The target is a 4-vinyl reductase (4VR) domain-containing protein from Alphaproteobacteria, and the sequence here may be just one domain of it.

Target sequence: MSSASPPFRERLDWQAQPGQVRDGSVRYMLIRPDALMGAIMRLTPDARDQMLCALHASVLDFGGRSAGNYNKTATRPLVEVVAETAPDLGWGSWTVTRVADAFRIVVEDSPFAAPFALEDAANSPNSVCTPITGMLSAVATIMNGSAVTAVETRCAAHHGGTACHFEISLEHAQ

Starting design, a 77-residue minibinder: GERAMRRYLKLLKTLEKFAKNFKKAAERFARRYKESGGNDEEYKELAEYFAKKYKYFKKLYDKYYKEFLRRFGLLDD

Predicted structure:
């Protein structure tokens, strides 16, 4: 019987180098969501949206490399493997549902949405969970064999509550 | 210099792709609404939502494209 890979939090090497935390060749750091998203909220609306777009693109590029490595050993759909890893990264609790030509992902307590104050939710940016859409787009592209983009269809930062909703559409490879 | 110009071009391409992705999403949900016989209001709402996001990020791209041209002296010729 082959053993399952250990959870991500157990795979981290906290003693790799002084002041570094690593998963193999990939370096990680811990940062508070309110520090990161609080900095973004201090920007003008145009600069904030530019930063969110950049986060999507950067996570797509770099997260795709990590997701590709998981795919080499995965025996299940890659989106499910990534969803199991997400809580260990502090990225909320992910639930994946397959529908006809799509995957739908519900994320509870996204660290990217949670720092936005509820009293300002109606005036917040529409969608802030662009690291998640970046990661899901990387996963979707690997699963599809050609470029596919994931979108956030409901964001707690705008709509309130604790859940963010995402969709990966597999109906067209463009 | 040249390094700063390349960083700006990368940002512009990122914004352009982001806007294009919202346009594609809007078209996808509009198609689903049409295929539902005009009966699934959630698809109509999503189509309109992503169309607004496309328009917004297209404006943002156009703004930073003009700033790029001005900043690197590409309007003086």

The site has a helical part, including target Asp46, Asp49, Gln50, Cys53 and His56, and a strand part, including Arg104, Val151, Thr153, Glu167 and Ser169. Loops contribute Asn126, Ser127, Thr149 and Glu171. The binder meets this surface with two helices. All structures and binding changes come from a computational model, and none is measured.

## Candidate 1

The substitutions p.Tyr49Phe and p.Phe50Lys sit in binder helix 2, where Tyr49 rests against target Asn126 and Phe50 against Val151 and Thr153. For binding, the pair is predicted to be very harmful. The model cannot place the variant reliably. A charged lysine probably suits the small nonpolar patch poorly, though the lost tyrosine hydroxyl may also matter.

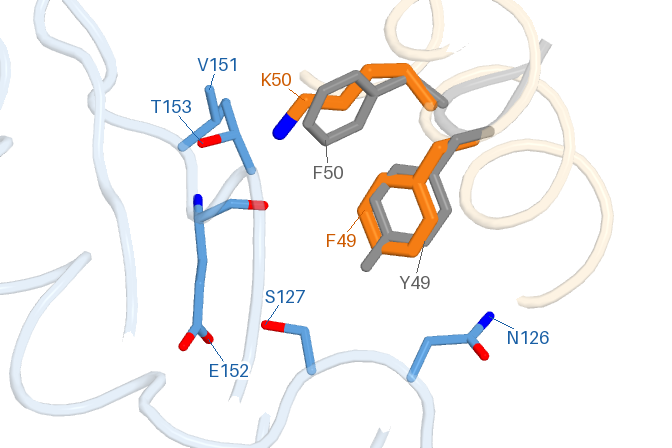
p.Phe50Lys and p.Tyr49Phe overlaid on the earlier pose near target Asn126, Val151 and Thr153, with old side chains gray, new ones orange and target residues blue. Dashes in these pictures mark polar contacts in a single prediction; the discussion ignores those that don't recur across predictions.

## Candidate 2

Here p.Phe50Leu accompanies p.Arg32Glu. Binder Arg32, in helix 1, forms salt bridges with target Glu167 and Glu171 while lying near the like-charged Arg104. The prediction: a much worse binder. No dependable pose emerges. Glutamate would face acidic neighbors, and leucine may cover Val151 and Thr153 less fully than a ring.

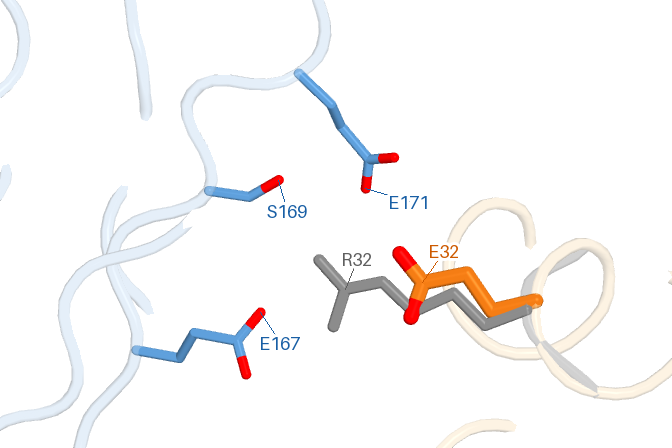
p.Arg32Glu overlaid on the earlier pose, beside target Glu167, Ser169 and Glu171.

## Candidate 3

This candidate combines p.Leu11Phe, p.Glu16Ser and p.Lys66Val. Of the original binder residues, only Leu11 in helix 1 touches the target consistently, at Gln50. Predicted affinity decreases. None of the new residues holds a contact, the Arg32 bridge to target Glu171 disappears, and binder Phe57 leaves target Asp49. The bulkier ring may shift the binder, but the other substitutions could contribute.

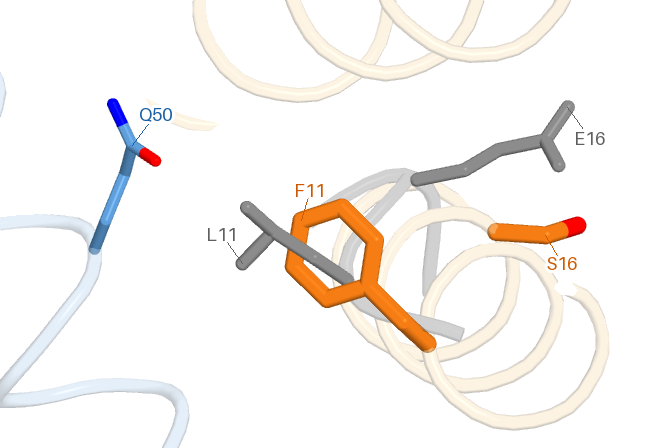
p.Leu11Phe and p.Glu16Ser, shown with target Gln50.

## Candidate 4

The substitutions p.Leu11Val, p.Phe29Leu and p.Tyr49His replace side chains that lie against target Gln50, Glu167 and Asn126, respectively. Against the best design so far, modelled binding is far weaker. The binder's placement is uncertain. Each new side chain is smaller, so packing may loosen across the site.

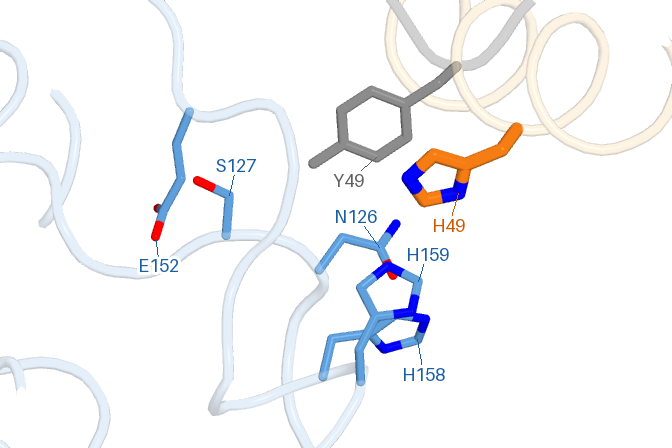
p.Tyr49His among target Asn126, Ser127, Glu152, His158 and His159.

## Candidate 5

Next, p.Leu11Phe and p.Phe50Tyr join p.Lys53Leu. Binder Leu11 meets target Gln50, Phe50 covers Val151 and Thr153, and Lys53 in helix 2 only grazes Asn126 and Ser127. Per the model, binding moves sharply downward. Without a trustworthy pose, the cause stays open. The added hydroxyl may lack a partner, and leucine offers little to a polar loop.

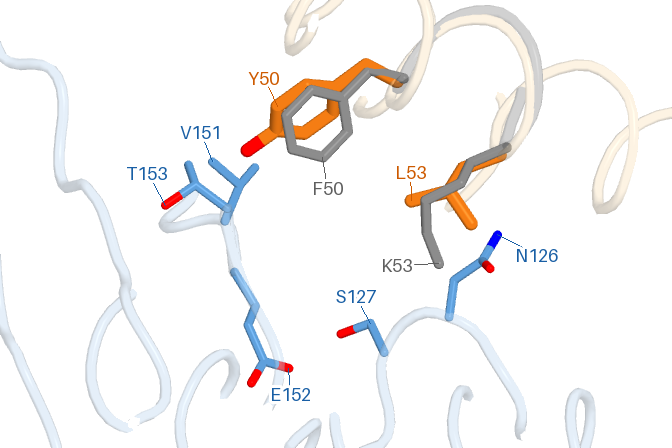
p.Phe50Tyr and p.Lys53Leu superimposed on the earlier pose, near target Asn126, Ser127, Val151 and Thr153.

## Candidate 6

Both p.Arg28Ile and p.Phe29Met fall in binder helix 1. Arg28 lies along target Ser169 and Glu171, and Phe29 against Glu167. The pair is computed to be strongly detrimental to binding. The model finds no convincing arrangement. Isoleucine lacks arginine's reach and charge, which plausibly suit this acidic area, while methionine gives up a flat packing surface.

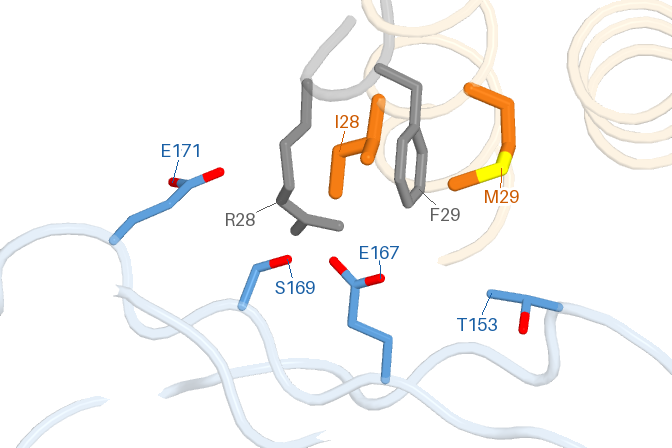
p.Arg28Ile and p.Phe29Met with target Thr153, Glu167, Ser169 and Glu171.

## Candidate 7

With p.Arg32His and p.Phe57His, histidine replaces the arginine bridging target Glu167 and Glu171 and the helix 2 ring resting on target Asp49. The expected result: a worse binder. Its contacts cannot be assigned reliably. Short and mostly neutral, histidine is probably a poor stand-in for arginine, though either change could be responsible.

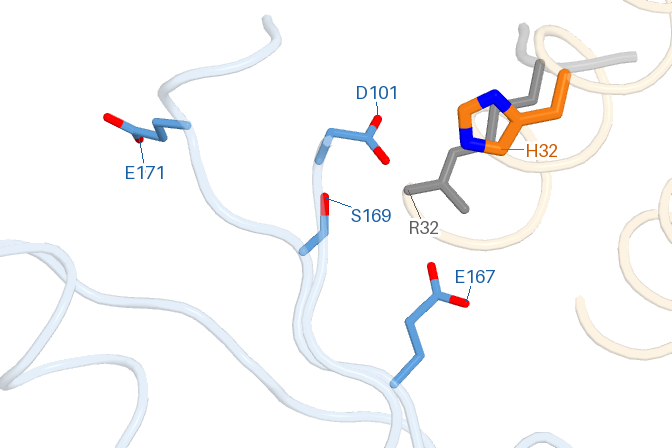
p.Arg32His with target Asp101, Glu167, Ser169 and Glu171.

## Candidate 8

This variant carries p.Phe29Trp and p.Lys63Asp. Binder Phe29 contacts target Glu167, and Lys63 in helix 2 forms a salt bridge with target Asp46. Its computed affinity falls steeply. The docking is unresolved. Aspartate would turn attraction to Asp46 into repulsion, and tryptophan may crowd the strands.

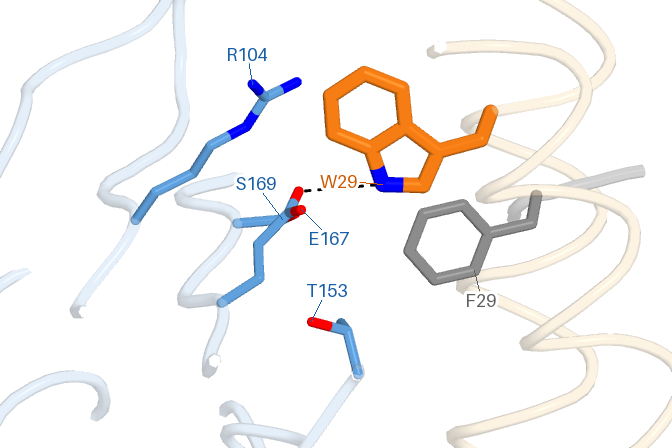
p.Phe29Trp with target Arg104, Thr153, Glu167 and Ser169.

## Candidate 9

The substitutions p.Phe50Arg and p.Phe57Tyr alter the binder rings that cover target Val151 and Thr153 and target Asp49, respectively. Relative to the best design so far, predicted binding is weaker. Again the pose is doubtful. Every variant replacing Phe50 has lost ground, suggesting that the patch prefers a nonpolar ring. The effect of Tyr57 cannot be separated.

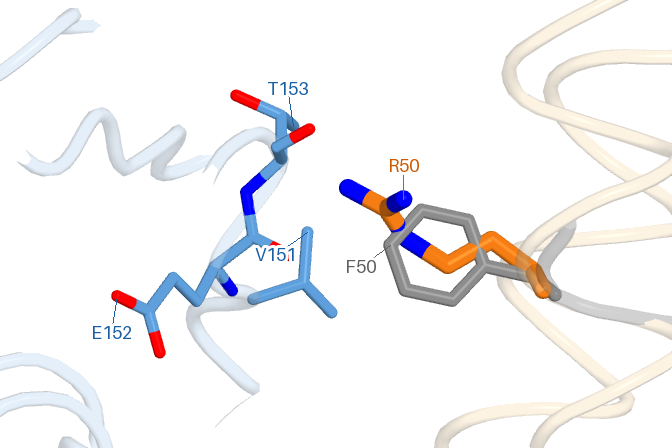
p.Phe50Arg laid onto the earlier pose, beside target Val151, Glu152 and Thr153.

## Candidate 10

Here the substitutions are p.Leu15His, p.Lys53His and p.Phe57Asn. Binder Leu15, in helix 1, sits on target Cys53, Lys53 brushes Asn126 and Ser127, and Phe57 leans on Asp49. In the model, binding shifts far downward. No clear binding mode remains. Polar replacements for Leu15 and Phe57 plausibly weaken packing on the target helix.

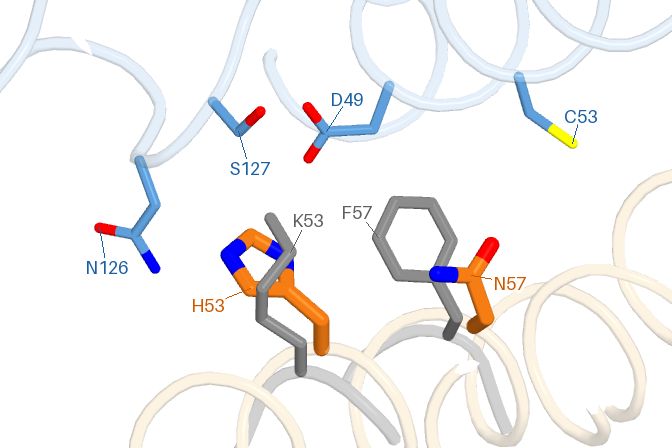
p.Lys53His and p.Phe57Asn overlaid on the earlier pose, with target Asp49, Cys53, Asn126 and Ser127.

## Candidate 11

This candidate pairs p.Ala25Ile with p.Leu60Tyr. Ala25 in binder helix 1 just reaches target Val151, while Leu60 in helix 2 nestles against target Asp46 and Asp49. For binding, the combination is predicted to be harmful. The model is unsure where the variant sits. Both side chains grow, so crowding is a possible explanation.

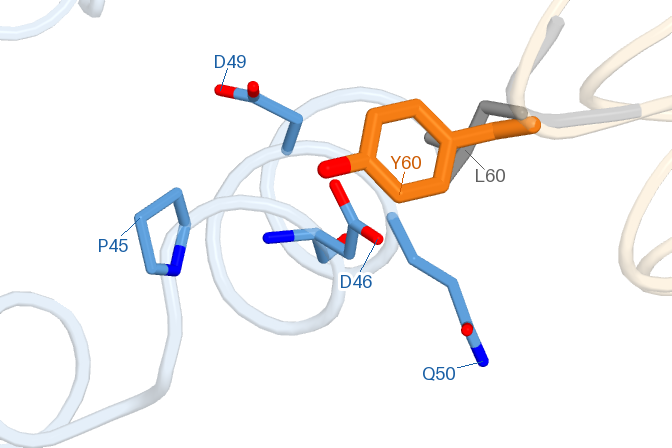
p.Leu60Tyr superimposed on the earlier pose, near target Pro45, Asp46, Asp49 and Gln50.

## Candidate 12

The substitutions p.Tyr56Lys and p.Tyr64Phe lie in binder helix 2. Tyr56 hydrogen-bonds to target Asp46 and Asp49 and rests on the latter. Tyr64 both touches and hydrogen-bonds to target Gln50. The prediction: a better binder, and both substitutions carry forward.

Lys56 forms a salt bridge with Asp49, and Phe64 stays against Gln50 without the hydrogen bond. Elsewhere, binder Tyr43 and Tyr49 gain hydrogen bonds to target Arg104 and Ser127, respectively. A positive charge likely complements this acidic stretch, although neither substitution is tested alone.

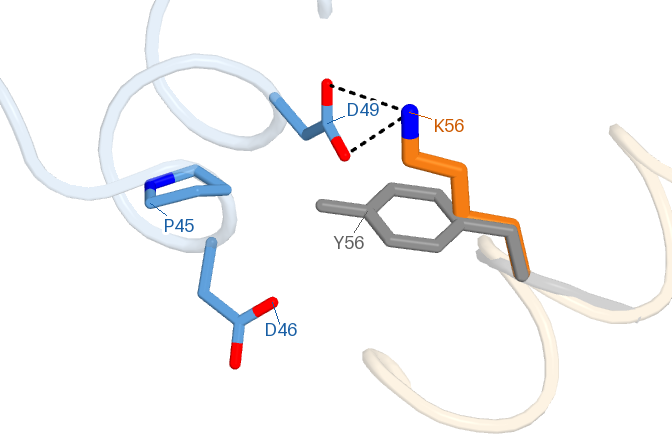
p.Tyr56Lys with target Pro45, Asp46 and Asp49.

## Candidate 13

On that background come p.Gly38Tyr, p.Lys53Gln and p.Phe57Tyr. Gly38, in a binder loop, has no lasting target contact. Lys53 skims target Asn126 and Ser127, and Phe57 rests on Asp49. Predicted affinity increases, and all three substitutions are kept.

Tyr57 retains the packing and adds a hydrogen bond to the Asp49 backbone, while Tyr38 and Gln53 make no persistent contact. Binder Lys56 now also lies against Asp49 and Leu60 reaches Gln50, though the Tyr43 bond to Arg104 is lost. The new hydroxyl plausibly helps anchor helix 2, but the gain belongs to the set. Its poorer showing in candidate 9 may reflect the accompanying p.Phe50Arg.

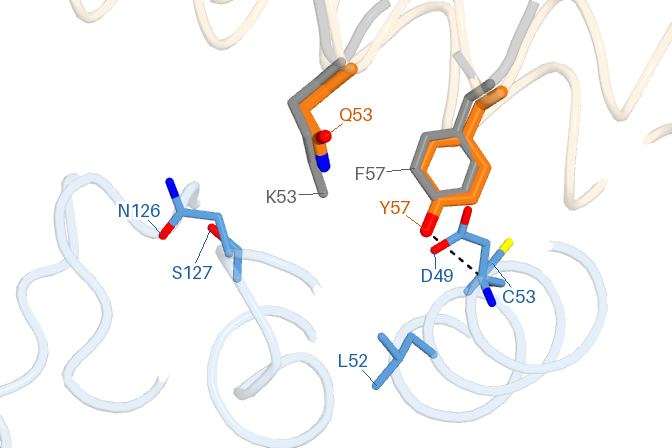
p.Phe57Tyr and p.Lys53Gln with target Asp49, Leu52, Cys53, Asn126 and Ser127.

## Candidate 14

This variant combines p.Leu11Phe, p.Phe50Ala and p.Leu60Ala. Binder Leu11 touches target Gln50, Phe50 covers Val151 and Thr153, and Leu60 spans Asp46, Asp49 and Gln50. Compared with the best design so far, modelled binding is much weaker. No credible pose results. The alanines probably leave gaps over both the strand and helical parts of the site.

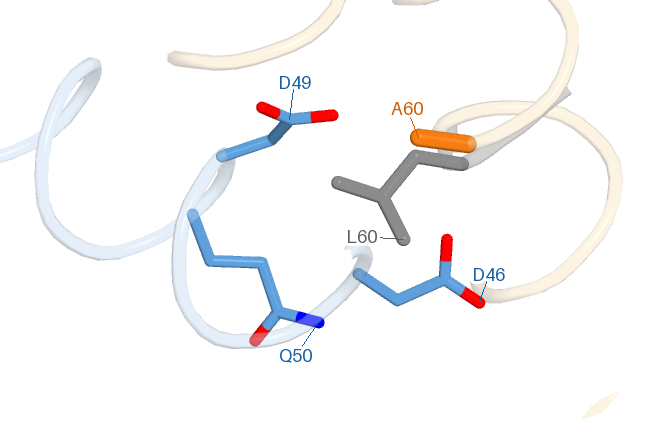
p.Leu60Ala with target Asp46, Asp49 and Gln50.

## Candidate 15

Here p.Phe22Tyr accompanies the reversion p.Lys56Tyr. Phe22 in binder helix 1 has no regular target contact, whereas Lys56 lies against target Asp49 and pairs with its charge. Per the model, binding drops a long way. The complex is poorly defined. Losing the salt bridge may contribute, but the starting design docks with Tyr56, so Tyr22 or the changed background may matter too.

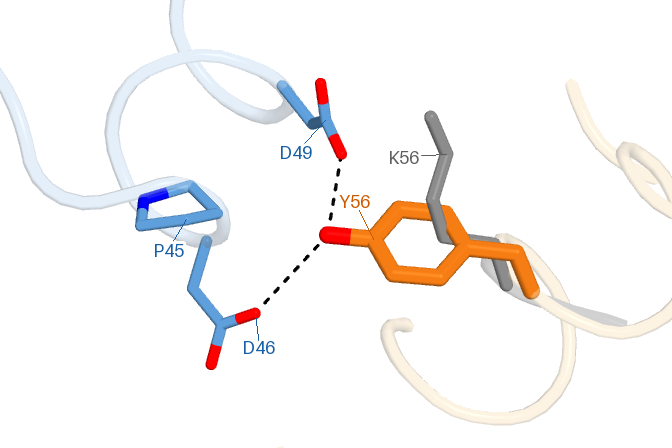
p.Lys56Tyr with target Pro45, Asp46 and Asp49.

## Candidate 16

Now p.Lys56Tyr is paired with p.Leu11Phe, replacing the lysine bridged to target Asp49 and the leucine against target Gln50. For binding, this is predicted to be very harmful.

Phe11 touches Gln50, and Tyr56 rests on Asp49 with a hydrogen bond in place of the salt bridge. Binder Tyr49 loses its bond to Ser127, Tyr57 loses its bond to the Asp49 backbone, and Leu60 leaves Gln50. The bulkier rings may unsettle the fit. Both reversions favor lysine at position 56, though neither isolates it.

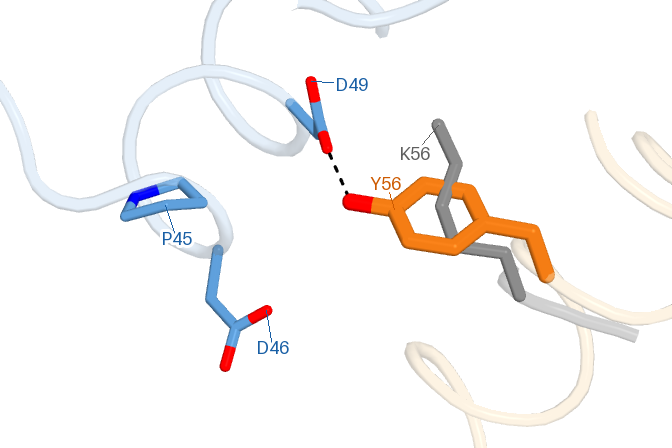
p.Lys56Tyr beside target Pro45, Asp46 and Asp49.

## What the predictions favor

The best design overall is candidate 13, carrying p.Gly38Tyr, p.Lys53Gln, p.Tyr56Lys, p.Phe57Tyr and p.Tyr64Phe. It is predicted to bind far better than the start, with a confidently modelled interface.

Final sequence: GERAMRRYLKLLKTLEKFAKNFKKAAERFARRYKESGYNDEEYKELAEYFAKQYKKYKKLYDKFYKEFLRRFGLLDD

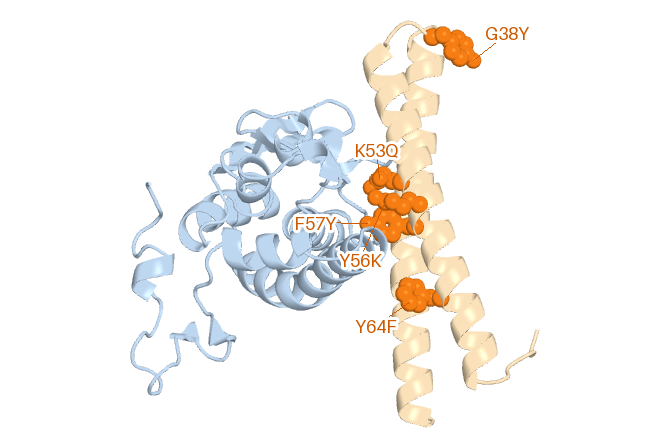
The final complex, with the target pale blue, the binder pale orange and side chains that differ from the start as orange spheres.

Because every candidate combines substitutions, preferences at single positions remain inferences. On the target's helical part, the predictions favor positive charges at binder positions 56 and 63, facing Asp49 and Asp46, and a tyrosine at 57 that reaches the Asp49 backbone. Leucines at 11 and 60 and phenylalanine at 64 supply packing around Gln50. Binder Leu15 and Phe18 cover target Cys53, with Phe18 extending to His56.

Across the strands and loops, they favor phenylalanine at binder position 50 over Val151 and Thr153, supported by Leu46. Binder Tyr49 and Asn21 provide hydrogen bonds to target Ser127 and Thr149, respectively. Long, positive side chains suit the acidic area, with binder Arg28 against Ser169, Arg31 paired with Glu171 and Arg32 paired with Glu167.

The changes to avoid are those recurring in variants with weaker predicted binding: replacing Phe50 or Phe29, putting phenylalanine at 11, making Leu60 much larger or smaller, and removing or reversing the positive charges that face the target's acidic residues.